Q: The target is the FlgD/Vpr Ig-like domain-containing protein from a Poribacteria bacterium, possibly just one domain of it.

Target sequence: MWDYRSVDEPSSVESRGKKLVTLGQIKRTQLFQNYPNPFNPETWIPYRLADASDVQITIYDARGTVVRQLDLGHQRAGAYQTRGRAAHWDGTNETGEKVSSGVYFYQLQADNVSLLRKMVILQ

Starting nanobody, numbered sequentially along the chain: QVQLQESGGGLVQAGGSLRLSCKASGIDKDETLLTWYRQAPGKERELVALIFVDGSTFTVDSVKGRFTISRDNVQNTVYLEMNNLKPEDTAVYYCNAFDLRNLEEYWGQGTQVTVSS

Folding the sequences together gives this model.
Amino acid sequence: MWDYRSVDEPSSVESRGKKLVTLGQIKRTQLFQNYPNPFNPETWIPYRLADASDVQITIYDARGTVVRQLDLGHQRAGAYQTRGRAAHWDGTNETGEKVSSGVYFYQLQADNVSLLRKMVILQ
Amino acid sequence: QVQLQESGGGLVQAGGSLRLSCKASGIDKDETLLTWYRQAPGKERELVALIFVDGSTFTVDSVKGRFTISRDNVQNTVYLEMNNLKPEDTAVYYCNAFDLRNLEEYWGQGTQVTVSS
């Protein structure tokens, strides 16, 4: 539904284009493919929120171990898809060490909504 | 060489149940991730359920409590038990194997699931 507008449009929607983009037009919370993918060493994780939510992204390795948690805090409904608004991961674990090349999973938790997608890092 | 064969799809009324199977050959369970995806018409393929290497599972929110992924390592088969099916579950369901050592991805041919209202 919001597929024609980037996050630059959400900032312009929030300041000058608010009437172009209404919160009622986002029907469901969505998690999109990270970009770039594969990546080295960093990637952006785009999503949309149907409702204002407390948002966290949890990154798992293939063994099911949590590698990193990104606490994005309370966010209003809207699109979070451009590099200035999307979640960002630099390919490091909680102690700042680079993770191994491989497949990882990112889980979006937005209040009661949980979504998961796969990403590949080559470093 | 990895080969994946799905079965168990079909037509079912809303509220019904199906069990999908994916027979996997040429895999090592400790070095391969097995995942169910689905693709509804006009939409991109989406992850539905995953078994991590440690045996823990994940299911996406839209099917949580209704779908269960499981694995029989003797039969080299991964299952998707689908209960309380809804019309929005209509899609082609794909088994996916991801080899963790060489980062190669393999797909089955898919099995159609159609849920009528």

A: All structures and binding outcomes here are computed predictions, not measurements.

Q: Tighter or looser binding after S56->K in the binder's CDR2?

A: Neither, really, in the prediction. Serine has no steady target contact, and lysine only grazes the target's R63 and G64. Binder V53 loses its packing against target A62, as does binder D54 against R63. The starting design remains the reference.

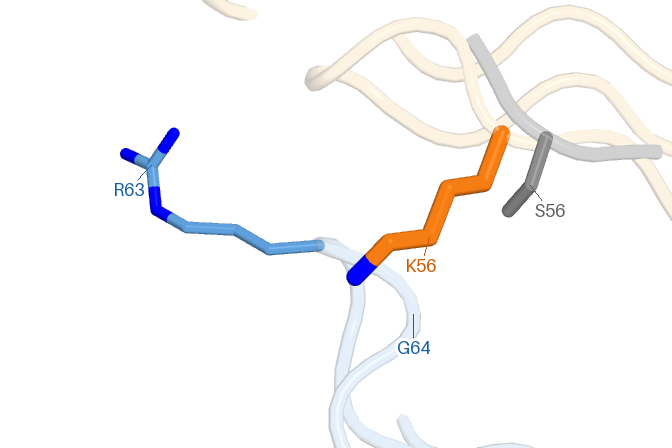
S56->K near target R63 and G64, with the old side chain gray, the new one orange and target residues blue. Throughout, dashed lines are the polar contacts of just the one model drawn; the text follows the consensus of the predictions, so the two can differ.

Q: What is the binding consequence of F98->V in CDR3?

A: Essentially unaltered predicted binding. Phenylalanine rests against target V103, whereas valine meets target K118, and binder L100 takes up the V103 contact. That exchange may even out, and the change is not kept.

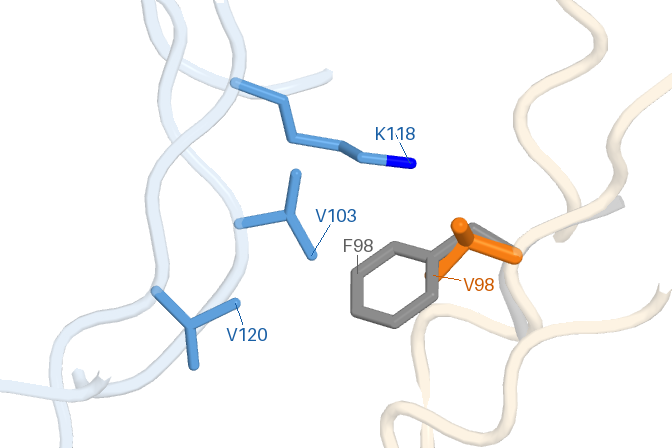
F98->V with target V103, K118 and V120.

Q: Does L33->V in CDR1 strengthen the binder's hold?

A: Yes, predicted binding strengthens. Both side chains touch target A62 and F105, and binder L103 loses contact with target G102, so the contacts don't explain the gain. A shorter hydrophobic side chain may simply fit better. This variant becomes the reference.

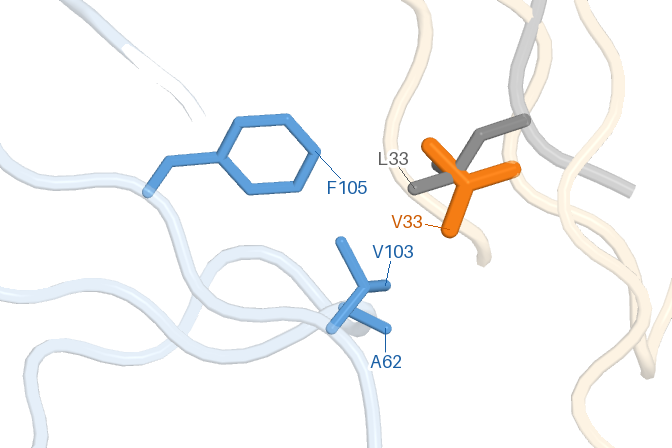
L33->V with target A62, V103 and F105.

Q: Tighter or looser after L100->G in CDR3?

A: Tighter, as modelled. Leucine leans on target A62, while glycine just brushes target G102 and V103. Binder D54 gains a backbone hydrogen bond with target R63, and binder F58 and F98 reach target L115 and K118 respectively, though binder L47 leaves target F105. Removing the side chain may let the binder settle more closely. G100 is carried forward.

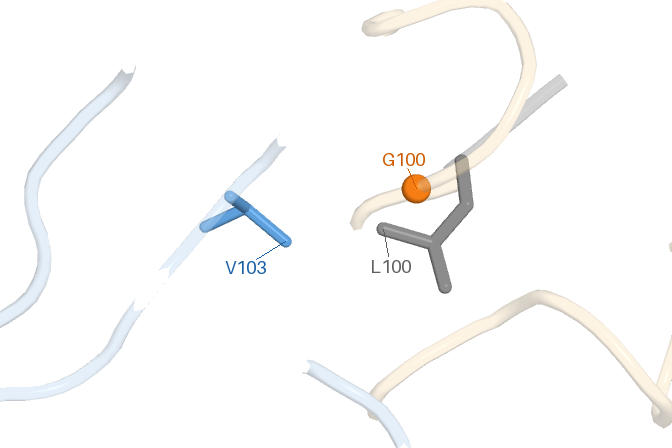
L100->G near target V103, with the old binder laid onto the new pose.

Q: What does F98->V do to binding now, with V33 and G100 in place?

A: It greatly enhances predicted binding. Valine keeps phenylalanine's contacts with target V103 and K118 but gives up V120. Target S114 gains packing from binder F58 and a backbone hydrogen bond with binder D61. The same change was neutral earlier, so its value appears to depend on the trimming at 33, 100 or both. V98 joins the reference.

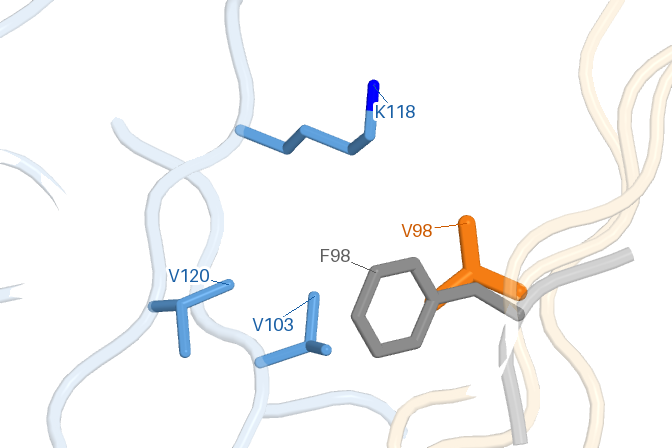
F98->V in this round, with target V103, K118 and V120.

Q: Does F52->L in CDR2 strengthen the hold?

A: No, predicted binding gets far weaker. Phenylalanine lies against target Y60, R63, G64 and F105, and with leucine the binder has no reliable placement. Leucine is also hydrophobic, but probably cannot replace a broad, flat ring among these aromatic and loop residues. F52 stays.

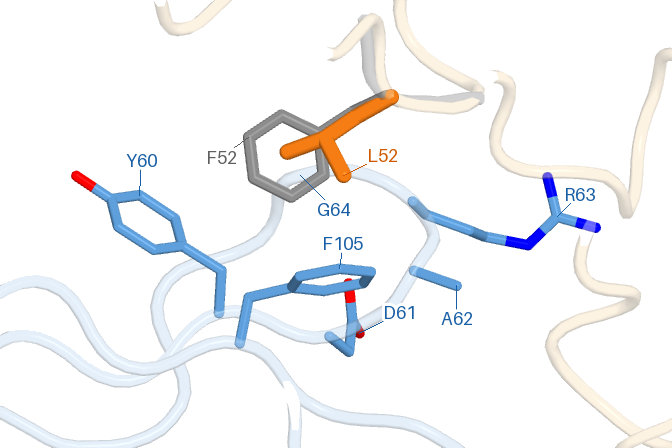
F52->L with target Y60, D61, A62, R63, G64 and F105.

Q: Tighter or looser after V98->W?

A: Much looser, by the prediction. Tryptophan retains valine's contacts with target V103 and K118 and adds V120, much like the earlier phenylalanine. With the neighbouring positions trimmed, a bulky ring here seems to hinder the fit despite touching more of the target. V98 stays.

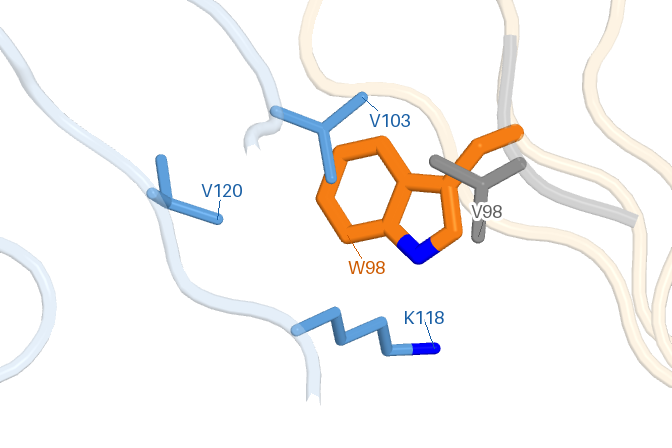
V98->W with target V103, K118 and V120.

Q: How does E105->Q in CDR3 affect binding?

A: Predicted binding is sharply reduced. Glutamate's salt bridge with target K118 becomes a hydrogen bond from neutral glutamine. Binder D61 also loses its packing on target V113 and its hydrogen bonds to the S114 backbone. The two side chains are similar in shape, so the negative charge is probably what matters. E105 stays.

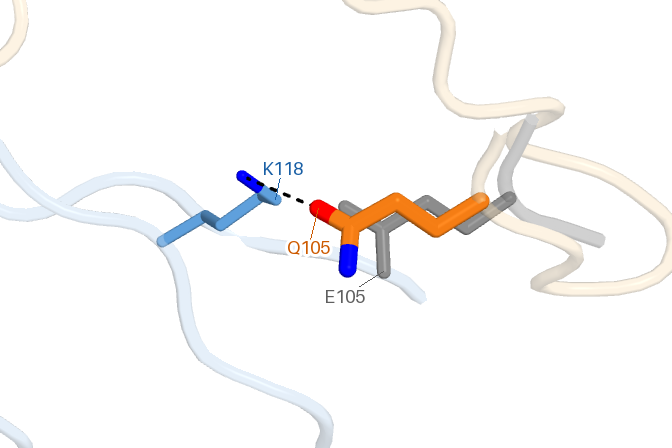
E105->Q with target K118.

Q: Does V33->W strengthen the hold?

A: No, it is expected to become far weaker. Valine nestles against target A62 and F105, but the tryptophan variant yields no dependable bound arrangement. The large ring is likely too much for a site where even leucine does worse than valine. V33 stays.

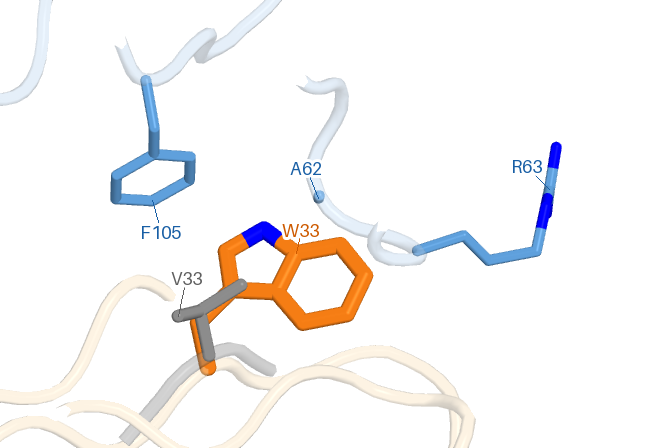
V33->W laid onto the earlier design's pose, with target A62, R63 and F105.

Q: Tighter or looser after F52->S?

A: Far looser, as computed. Small, polar serine replaces the ring that covers target Y60, R63, G64 and F105, and the binder's position again becomes uncertain. Together with the leucine result, this suggests that the ring anchors the interface. The reference stands.

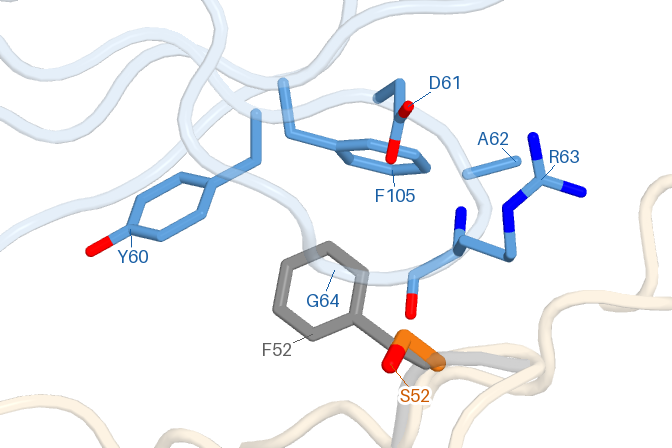
F52->S laid onto the earlier design's pose, with target Y60, D61, A62, R63, G64 and F105.

Q: What follows for binding from V53->K in CDR2?

A: A large predicted reduction. Like valine, lysine touches target A62 and R63 and makes a backbone hydrogen bond with A62. Binder L50 gains contact with target L116, while binder D61 loses its backbone-to-backbone bond with target S114. A positive charge beside R63 could be unfavorable, but the local contacts don't reveal a cause. V53 stays.

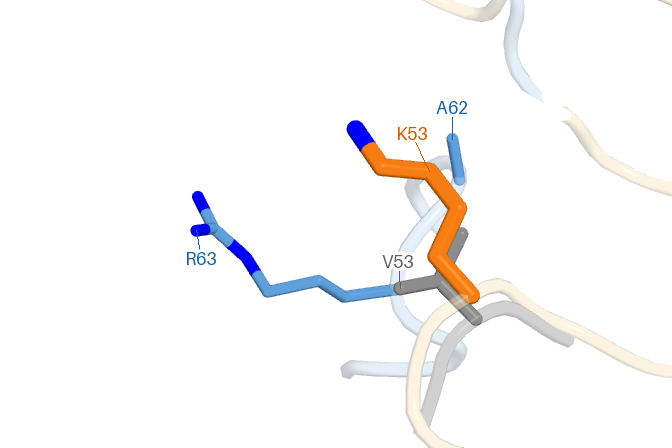
V53->K with target A62 and R63.

Q: Does V53->P strengthen the hold?

A: No, modelled binding weakens greatly. Proline, which has no backbone NH, loses valine's hydrogen bond and packing with target A62 and touches only R63. Binder D54 loses its bond and packing with R63, and binder D61 its packing on target S114, although binder L50 reaches target L116. Disrupted backbone pairing plausibly contributes. The change is dropped.

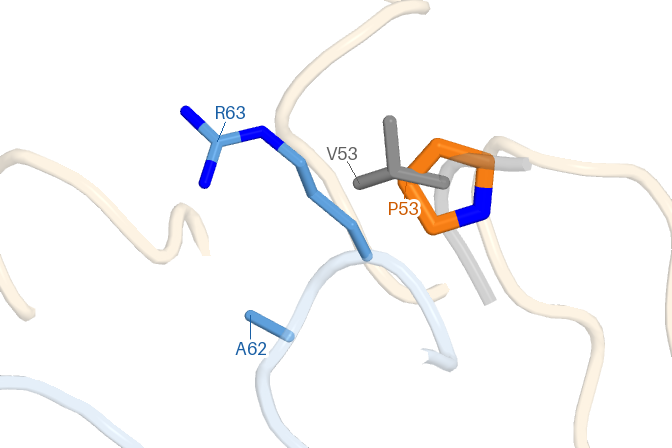
V53->P with target A62 and R63.

Q: Tighter or looser after G100->L, restoring the original residue?

A: Much looser, in the prediction. Glycine skims target A62, G102 and V103, whereas leucine presses on A62. Binder V53 loses its own packing there, and binder D61 loses a hydrogen bond to the target's S114 backbone. Leucine may be crowding CDR2 away from A62. G100 stays.

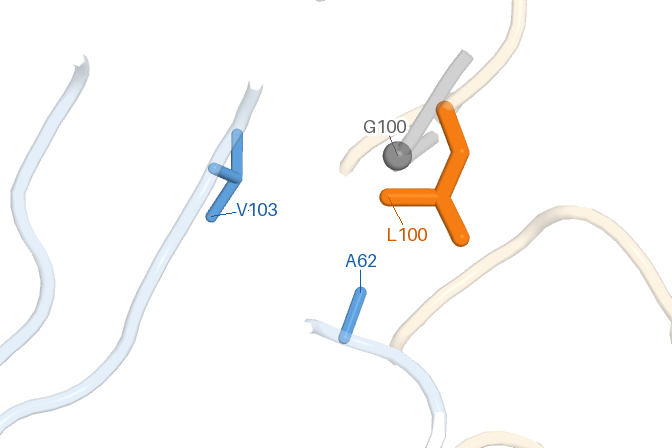
G100->L with target A62 and V103.

Q: What is the binding consequence of L103->M in CDR3?

A: Enhanced predicted binding. Methionine keeps leucine's contacts with target G102 and V103 and extends to V120 and L122, though binder D61 stops packing against target S114. A longer, flexible, unbranched side chain seems to suit this hydrophobic patch. M103 enters the reference, in which binder G100 also makes a backbone hydrogen bond with target V103.

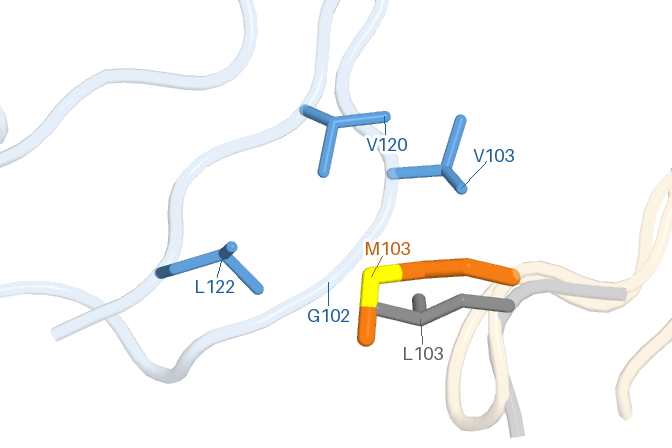
L103->M with target G102, V103, V120 and L122.

Q: Does V33->I strengthen the hold?

A: No, predicted binding falls steeply. Isoleucine touches target A62 and F105 just as valine does. Binder D61 and V98 regain packing on target S114 and K118 respectively, but G100's backbone bond with target V103 disappears. Even one extra carbon may be enough to disturb the fit. V33 stays.

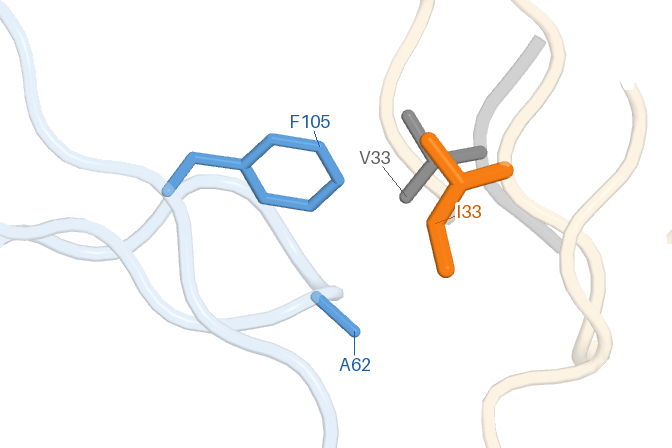
V33->I with target A62 and F105.

Q: Tighter or looser after V53->Q?

A: Far looser, as modelled. Glutamine preserves valine's backbone bond with target A62 and its packing against A62 and R63. In CDR3, V98 gains contact with target K118, but G100 loses its bond with target V103 and M103 slips off target V120. Glutamine is neutral, so charge alone cannot account for the losses at position 53. The reference is unchanged.

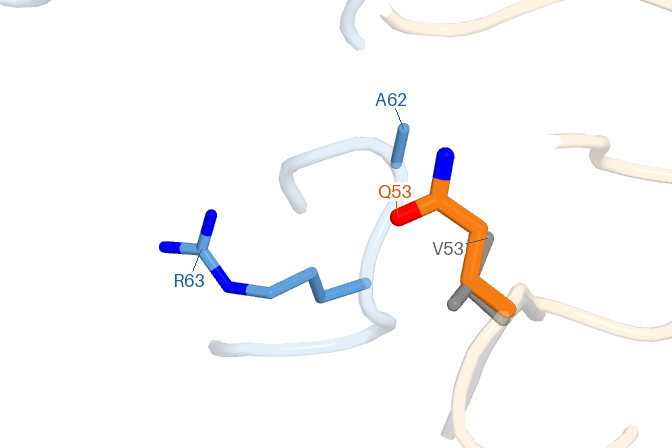
V53->Q with target A62 and R63.

Q: How does G100->P affect binding?

A: It strongly reduces predicted binding. Glycine's backbone bond with target V103 is gone, and proline makes no lasting contact. Binder M103 also leaves V103, and binder D61 loses its packing on target V113 and its backbone-to-backbone bond with S114. New contacts with target K118, a hydrogen bond from binder N96 and packing from V98, don't compensate. With leucine also disfavored, the site seems to need glycine's small size and flexibility. G100 stays.

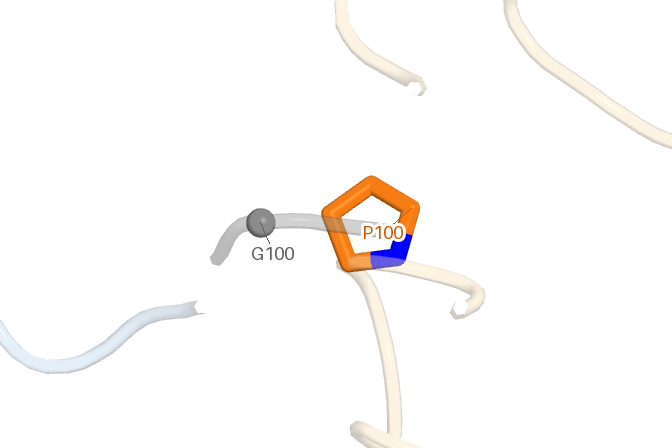
G100->P with the old binder laid onto the new pose and no target residue close enough to draw.

Q: Does V53->Y strengthen the hold?

A: No, computed binding is far weaker. Tyrosine keeps valine's contacts with target A62 and R63, backbone bond included. Binder L50 and V98 pick up target L116 and K118 respectively, but D61 and G100 lose hydrogen bonds to target S114 and V103, and M103 leaves target V120. Compact valine may best support this loop's shape, though the local contacts don't show why. V53 stays.

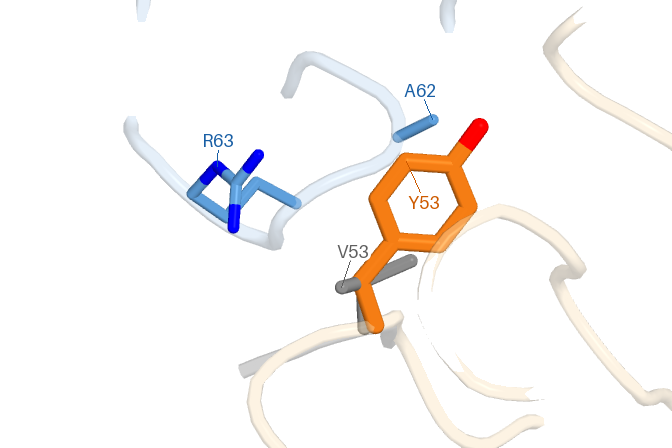
V53->Y with target A62 and R63.

Q: Which design comes out best overall?

A: The one carrying L33->V + F98->V + L100->G + L103->M. It is predicted to bind far better than the starting design, with a confidently modelled interface.

Its sequence: QVQLQESGGGLVQAGGSLRLSCKASGIDKDETVLTWYRQAPGKERELVALIFVDGSTFTVDSVKGRFTISRDNVQNTVYLEMNNLKPEDTAVYYCNAVDGRNMEEYWGQGTQVTVSS

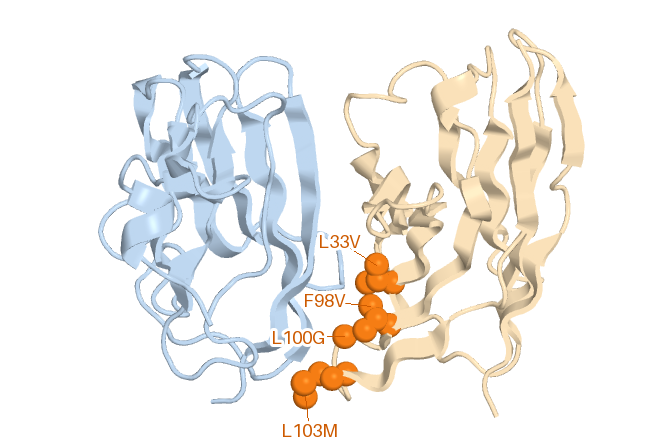
The whole final complex, with the target pale blue, the binder pale orange and side chains that differ from the start as orange spheres.

Q: What does this target want from a binder?

A: The predictions favor an aromatic ring at binder position 52, against target Y60, the A62 to G64 loop and F105. Beside it, they favor valine at 53, with the backbones of 53 and 54 bonded to target A62 and R63. Valine suits 33 and, in the trimmed design, 98, while glycine at 100 lets the backbone meet target V103. Extra length helps at 103, where methionine reaches target V120 and L122, and a negative charge at 105 pairs with target K118.

Binder Y37, L50, F58 and D61 also sit in the modelled interface, meeting target K118, F105, Q107 and the V113 to L116 strand, but no round varies them.

The predictions argue against losing the ring at 52 or the charge at 105, against larger side chains at 33, 53, 98 or 100, and against proline at 53 or 100, where the backbone bonds to the target.